The target is a phage tail protein from Arcobacteraceae. Its binding site is a largely hydrophobic surface built mainly from strands, with a short helical stretch and several loops contributing.

Target sequence: MRTIGDRYIGGGKLFFTPIKKDGSMGEEFEVCEVQSGQLTWNIEKKQAFSKDRVIKQMVEQVITNIEGIFKFTTQVFSLDNLAMSRMGTLEEEVFEIGDTLPDGTIATKKETIKAIKMAENPILNGKLRFVGDEDGDSKPVLLLPNVSMAPSGDFDYISDEFAQLSFEAAVMKSDEGYAKEYWMKVGE

The binder is a helical minibinder of 93 residues.

Starting sequence: SDPRNARGMLEFLRDYLDPQAAVFWMLFFVGQAIRGGRPELIEHLLREAAVEGGLRLSPEQVRYVEEALRAASGNFSEEERERILAVLREARS

A model of the two together, with the target as the first chain:
């Protein structure tokens, strides 16, 4: 049996504190303004039943899996979909006569072919703090103490000047739990 | 401007990322600063991370920043734009 919980939080400001594997922490900085954010939970449970031969009764329910994903989008400038959307570097590779080309054929002349070498790892590990826009006299604040965050690869054109870049942050367990959410009074 | 934001960003780019990821995130931060009309932050990031820090920009990455500045021309005076472009030229690989 699965339990799914979703929370749409809307727009706000996103702050990140990097954490290395040895636990050392960097300084918190503002990443971006978020146009929309959504926290999704997937909670899996298993049920145990009695082994009474006459009557089966549920005797225990246990959580077997918790998965959290914080998705958010931010506005960026539009461009031909090169450096930002590919997260890679341009390289040139030289092929001599007799070399096998990338498509599997044999080079009949010297060729110089451009390649995009994908960035090795744009994944960020650390803490996220999302400070949502005001809703009435309060605002939401979401703390995610242990995330693995990266661009999702989606790059949606809005206009000639702007696009949306999407991100996903896997929410992992920490000593402080998975997540905390606050509703704070405005003006404090 | 929060100075702690700029210092944290620069530390992050230098100490927490490999060079290719660092260039991606530097360009992301520069783009956000352009969209937000923060010329001093843009100049600071380009100077400290790219010019001084060695995260040099390819011609295509320079073009991205130039096009973003053009799209956001209303966010900057001509003087501010020219200062940013000067630093950007220095940041080219």
């Amino acid at each position: 049996m699965r339990t799914i919980g979703d929370r749409y939080i809307g727009g706000g400001k996103l702050f990140f504190t990097p954490i290395k594997k040895d636990g050392s922490m960097g300084e918190e900085f503002e990443v971006c303004e978020v146009q929309s954010g959504q926290l999704t939970w997937n909670i899996e449970k298993k049920q145990a039943f009695s082994k009474d031969r006459v009557i089966k009764q549920m005797v225990e329910q246990v959580i077997t899996n918790i998965e959290g994903i914080f998705k958010f989008t931010t506005q960026v400038f539009s461009l031909d979909n090169l450096a930002m959307s590919r997260m890679g570097t341009l390289e040139e590779e030289v092929f001599e006569i007799g070399d096998t080309l990338p498509d599997g054929t044999i080079a009949t002349k010297k060729e110089t072919i451009k390649a995009i070498k994908m960035a090795e790892n744009p994944i960020l590990n650390g803490k996220l703090r999302f400070v949502g826009d005001e809703d009435g006299d309060s605002k939401p604040v979401l703390l995610l103490p242990n995330v693995s965050m990266a661009p999702s690869g989606d790059f949606d054109y809005i206009s000639d000047e702007f696009a949306q870049l999407s991100f996903e942050a896997a929410v992992m367990k920490s000593d402080e739990g998975y997540a905390k959410e606050y509703w704070m009074k405005v003006g404090e | 401007s929060d100075p702690r934001n700029a210092r944290g960003m620069l530390e992050f780019l230098r100490d927490y990322l490999d060079p290719q990821a660092a260039v991606f995130w530097m360009l992301f931060f520069v783009g956000q600063a352009i969209r937000g009309g923060r010329p001093e932050l843009i100049e600071h990031l380009l100077r400290e991370a790219a010019v001084e820090g060695g995260l040099r920009l390819s011609p295509e990455q320079v073009r991205y920043v130039e096009e973003a500045l053009r799209a956001a021309s209303g966010n900057f005076s001509e003087e501010e734009r020219e200062r940013i472009l000067a630093v950007l030229r220095e940041a080219r690989s």

All structures and binding changes here are computed from modelled interfaces, and none is measured. Each variant is made from, and compared with, the incumbent, meaning the best design so far. Swaps always refer to binder residues.

## Variant 1: A68L

Does the A68L variant enhance binding to the target?

Result: No, predicted binding is essentially unaltered. A68, in binder helix 4, rests against target F77, and leucine does the same without finding another partner. Elsewhere, binder F28 loses contact with target V76, and binder Q32 with target C32. The starting design remains the incumbent.

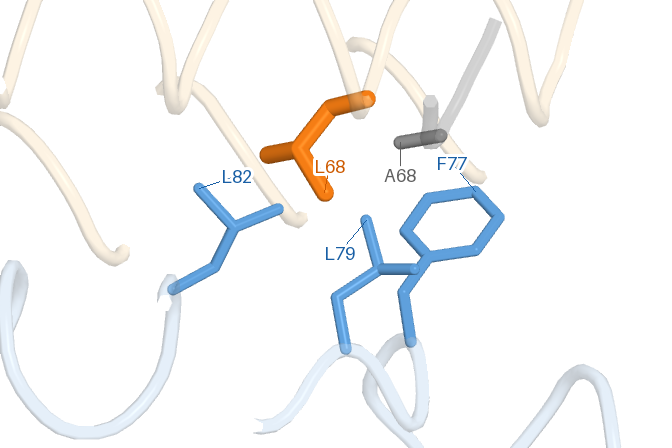
A68L beside target F77, L79 and L82, with the old side chain gray, the new one orange and target residues blue. Here and below, any dashes link polar atoms that lie close in one sampled model; only those that persist from model to model count as bonds in the text.

## Variant 2: I34L

What is the expected affinity change for I34L?

Result: None to speak of is predicted. Both side chains meet target F77 from binder helix 2, and their similar size and hydrophobicity probably make them interchangeable here. Binder Y64 loses contact with target M84, and the swap is not kept.

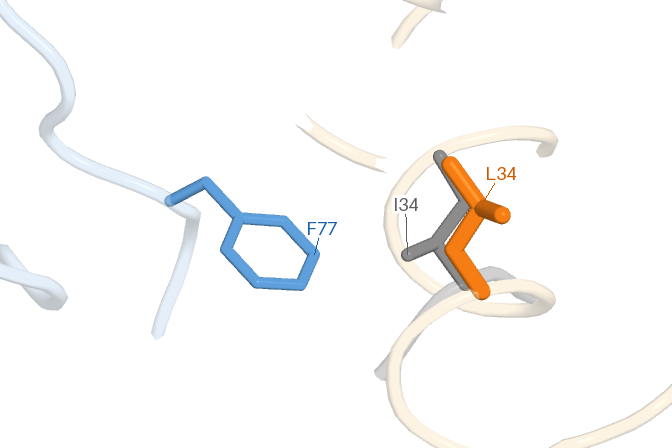
I34L beside target F77.

## Variant 3: I34H

Is I34H expected to increase affinity for the target?

Result: No; a large decrease is expected. Isoleucine lies against target F77, but the histidine variant cannot be placed reliably, so its contacts are unknown. Since leucine is tolerated, a polar ring seems a poor substitute for an aliphatic chain here. I34 stays.

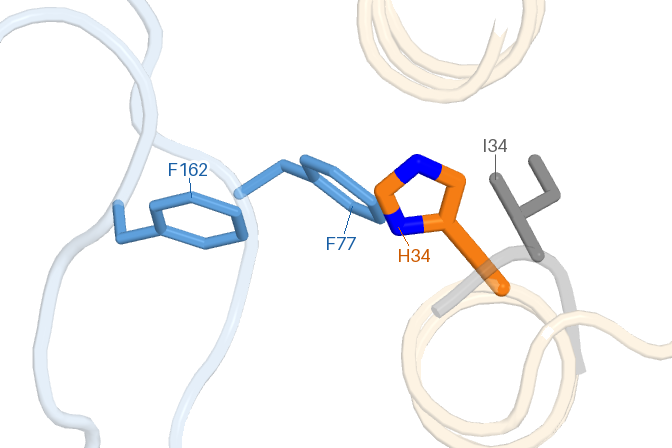
I34H laid onto the incumbent's pose, near target F77 and F162.

## Variant 4: F24T

How does F24T alter the way the binder recognises the target?

Result: Predicted recognition worsens sharply. F24, in binder helix 2, nestles against target M84 and M87, whose flexible nonpolar chains suit an aromatic ring. The variant yields no dependable complex, plausibly because threonine is too small and polar to replace that ring. F24 is retained.

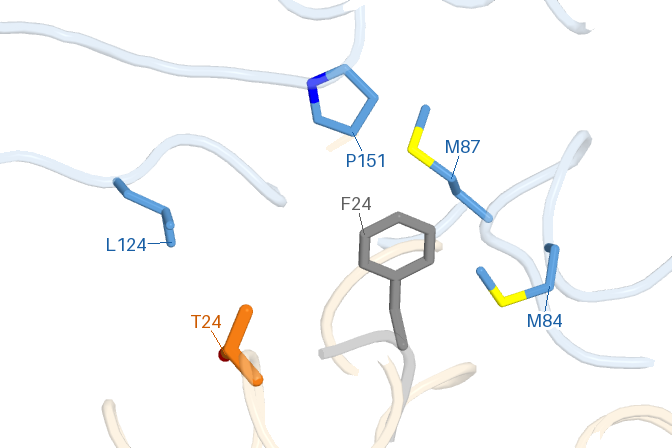
F24T overlaid on the incumbent's pose, with target M84, M87, L124 and P151.

## Variant 5: E11D

How does E11D change binding?

Result: It leaves modelled binding about as it is. E11, in binder helix 1, only grazes target G26 and E27, so there is apparently little to lose when the shorter aspartate makes no lasting contact. Binder Y64 picks up target N81, but the incumbent stands.

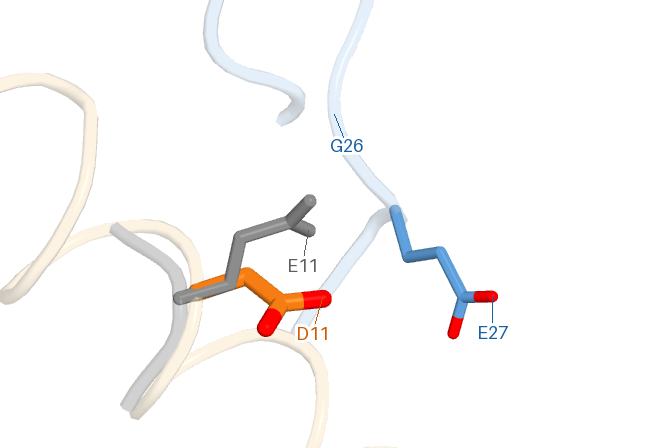
E11D near target G26 and E27.

## Variant 6: F24N

Is F24N a gain-of-affinity swap?

Result: No, it greatly reduces predicted affinity and is dropped. Asparagine removes the ring that meets target M84 and M87, and no trustworthy binding pose emerges. Together with the threonine result, this suggests that the position needs bulk, hydrophobicity or both.

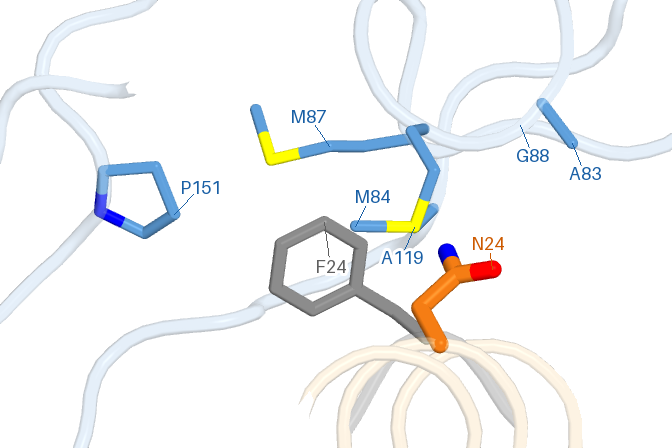
F24N laid onto the incumbent's pose, among target residues including M84, M87 and P151.

## Variant 7: A71I

Does the A71I variant enhance binding to the target?

Result: Yes, it enhances predicted binding. A71, in binder helix 4, touches only target F77. Isoleucine keeps that contact and reaches target E161 and F162, probably covering nonpolar surface that alanine leaves open. Elsewhere, binder A21 gains target P122, while binder Y64 loses target M84. This variant becomes the incumbent.

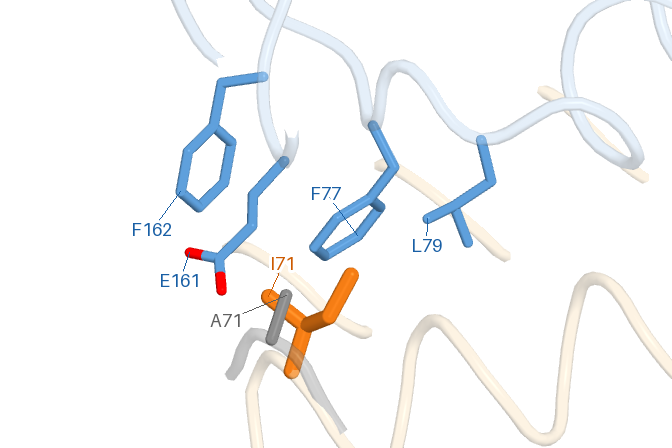
A71I with target F77, L79, E161 and F162.

## Variant 8: E11A

What is the expected affinity change for E11A?

Result: Next to none is computed. Alanine gives up the glutamate's faint touch on target G26 and E27, and binder F12 loses target F16. As with E11D, the side chain seems to matter little in this setting. The swap is not carried forward.

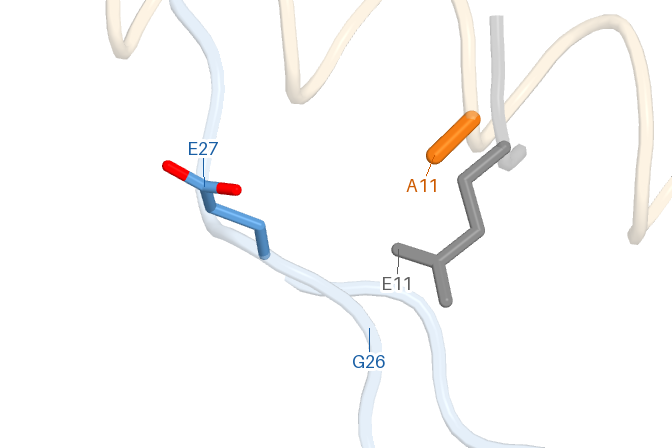
E11A near target G26 and E27.

## Variant 9: W25V + E60Y

Is W25V + E60Y expected to increase affinity?

Result: No; a steep decrease is expected. In the incumbent, W25 of helix 2 lies against target L124 and F167 and hydrogen-bonds to the backbone of target P122, while E60 of helix 4 touches target L90. The variant has no reliable placement. Valine offers neither tryptophan's broad ring nor its side-chain hydrogen-bond donor, a plausible cause, but the effects of the swaps cannot be separated. Neither is kept.

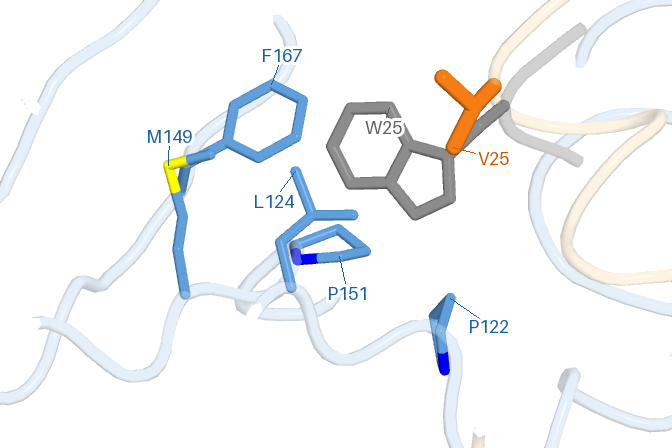
W25V overlaid on the incumbent's pose, with target P122, L124, M149, P151 and F167.

## Variant 10: Q32L

How does Q32L alter recognition of the target?

Result: Modelled recognition worsens. Q32, in binder helix 2, touches target C32 and hydrogen-bonds to the backbone of target Q75. Leucine keeps the touch but cannot form the bond, and binder R35 loses its own bond to that backbone. New hydrogen bonds, from the binder D15 backbone to target K20 and from binder Y16 to the target M25 backbone, apparently do not compensate. Q32 stays.

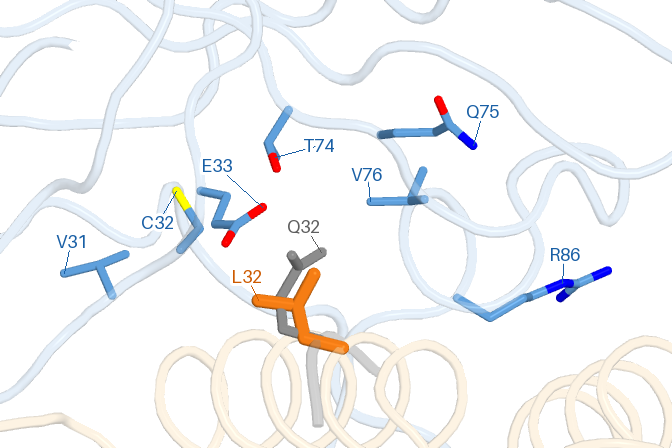
Q32L among target residues including C32, T74, Q75 and V76.

## Variant 11: R4Y + Q61H

Briefly, how does R4Y + Q61H change binding?

Result: It leaves predicted binding much as it is. In binder helix 1, R4 just brushes target E27, whereas tyrosine leans on target E30. Position 61, in helix 4, makes no persistent contact as either glutamine or histidine. The added contact brings no evident net benefit, and the incumbent is unchanged.

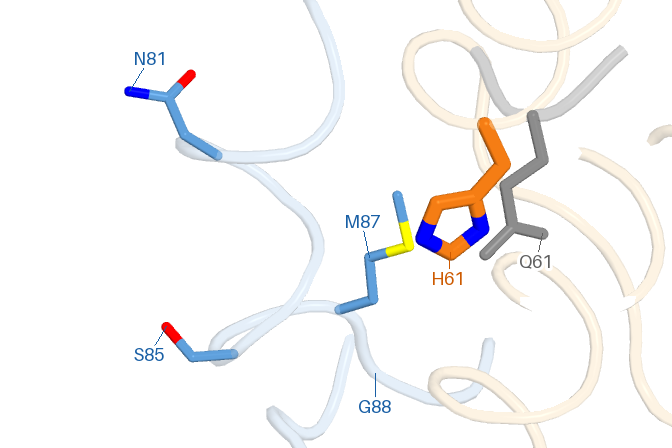
Q61H with target N81, S85, M87 and G88.

## Variant 12: F24T + W25M

Is F24T + W25M a gain-of-affinity pair of swaps?

Result: No, predicted affinity falls heavily. In the current incumbent, F24 contacts target R86, M87, P122 and P151, while W25 meets target L124 and F167 and bonds to the P122 backbone. Without both rings, the model finds no convincing complex. F24T alone is already very damaging in the starting design, so methionine's share is unknown. Both swaps are discarded.

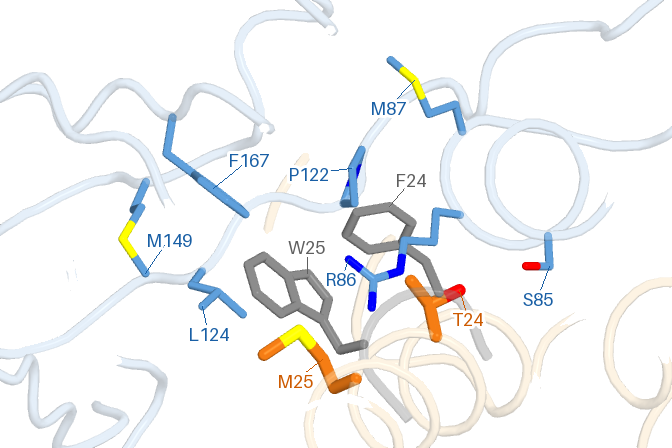
F24T + W25M laid onto the incumbent's pose, near target R86, M87, P122, L124 and F167.

## Variant 13: Y16I + R35L

Does the Y16I + R35L variant enhance binding?

Result: Yes, it enhances computed binding. Y16, in a binder loop, lies against target P18, K20 and G26 and hydrogen-bonds to the G26 backbone; isoleucine holds no stable contact in this variant. In helix 2, R35L gives up a hydrogen bond to the target Q75 backbone, keeps contact with target Q75 and F77, and adds target F162. Binder D18 also gains a hydrogen bond to the target E120 backbone.

Leucine may suit the neighbouring aromatic rings better than charged arginine does, but neither swap is tested alone. Both pass into the new incumbent.

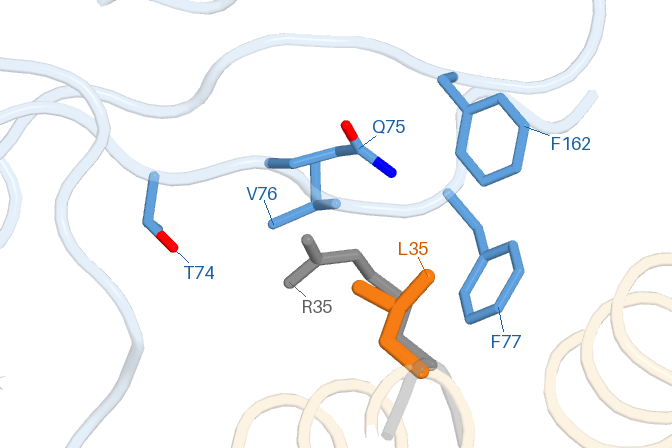
R35L with target T74, Q75, V76, F77 and F162.

## Variant 14: I34V

What is the expected affinity change for I34V?

Result: A decrease is predicted. Valine still touches target F77 but, being a carbon smaller than isoleucine or leucine, may cover it less well. Farther away, binder N5 loses a hydrogen bond to the target E30 backbone, binder R7 loses its salt bridge with target E27, and binder L17 gains target L124. The contacts do not settle the cause. I34 is retained.

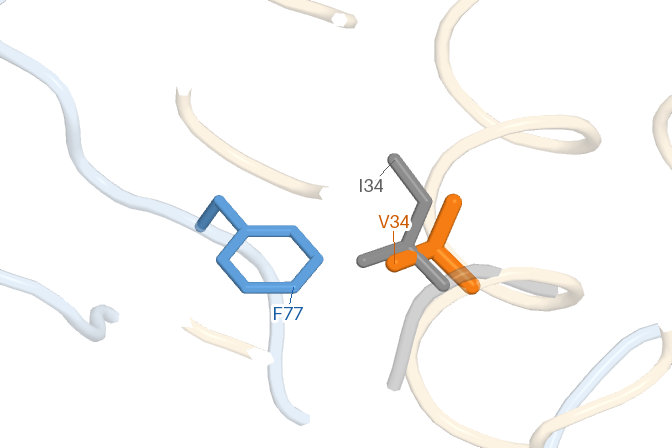
I34V beside target F77.

## Variant 15: F12A

Is F12A expected to increase affinity for the target?

Result: Yes, an increase is expected, and the swap is kept. F12, in binder helix 1, touches target F16, P18, F29 and L124; alanine retains only P18 and F29. Meanwhile, binder E11 settles against target G26, and binder F24 reaches target F167. The local losses do not explain the improvement, though removing the ring may let the binder seat better elsewhere.

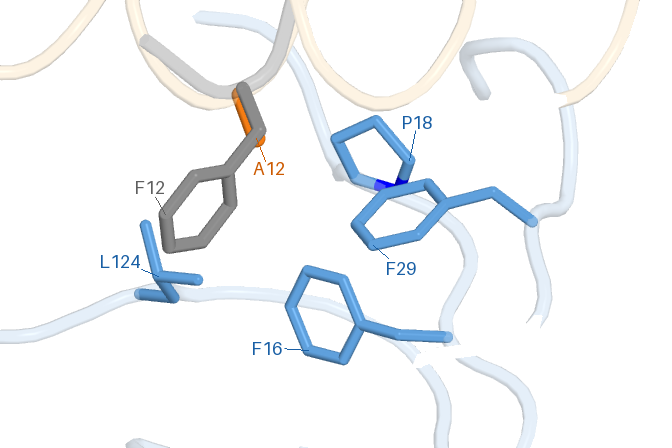
F12A with target F16, P18, F29 and L124.

## The resulting design

The best design overall carries F12A + Y16I + R35L + A71I. It is predicted to bind far better than the start, and its interface is modelled with confidence.

Final sequence: SDPRNARGMLEALRDILDPQAAVFWMLFFVGQAILGGRPELIEHLLREAAVEGGLRLSPEQVRYVEEALRIASGNFSEEERERILAVLREARS

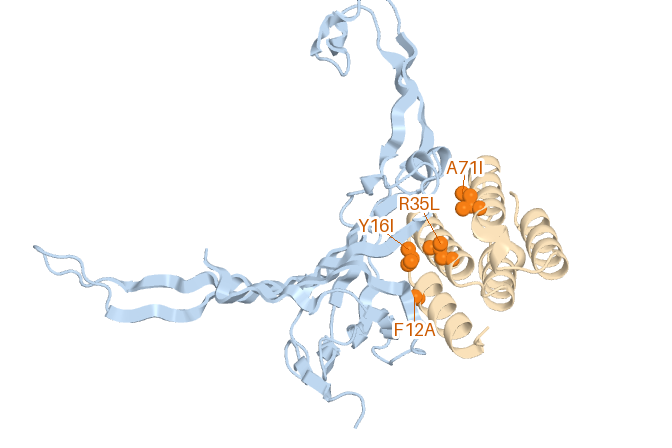
The whole final complex, with the target pale blue, the binder pale orange and side chains that differ from the start as orange spheres.

## What this target wants

The predictions favor large aromatic side chains on binder helix 2. In the final complex, binder F24, W25 and F28 converge on target F167 and nearby hydrophobic residues, although F28 is never varied. Binder position 32 does better with glutamine, which can hydrogen-bond to the target Q75 backbone, than with leucine.

Around target F77 and F162, they favor substantial aliphatic side chains: isoleucine or leucine at binder position 34, isoleucine at 71, and leucine at 35, the last supported only alongside Y16I. Bulk does not help everywhere, since leucine adds nothing at 68 and alanine outranks phenylalanine at 12. The swaps tried at 4, 11 and 61 make little difference.

The predictions argue against small polar residues at binder position 24, histidine or valine at 34, and leucine at 32. Replacing W25 also looks risky, though that evidence comes only from paired swaps.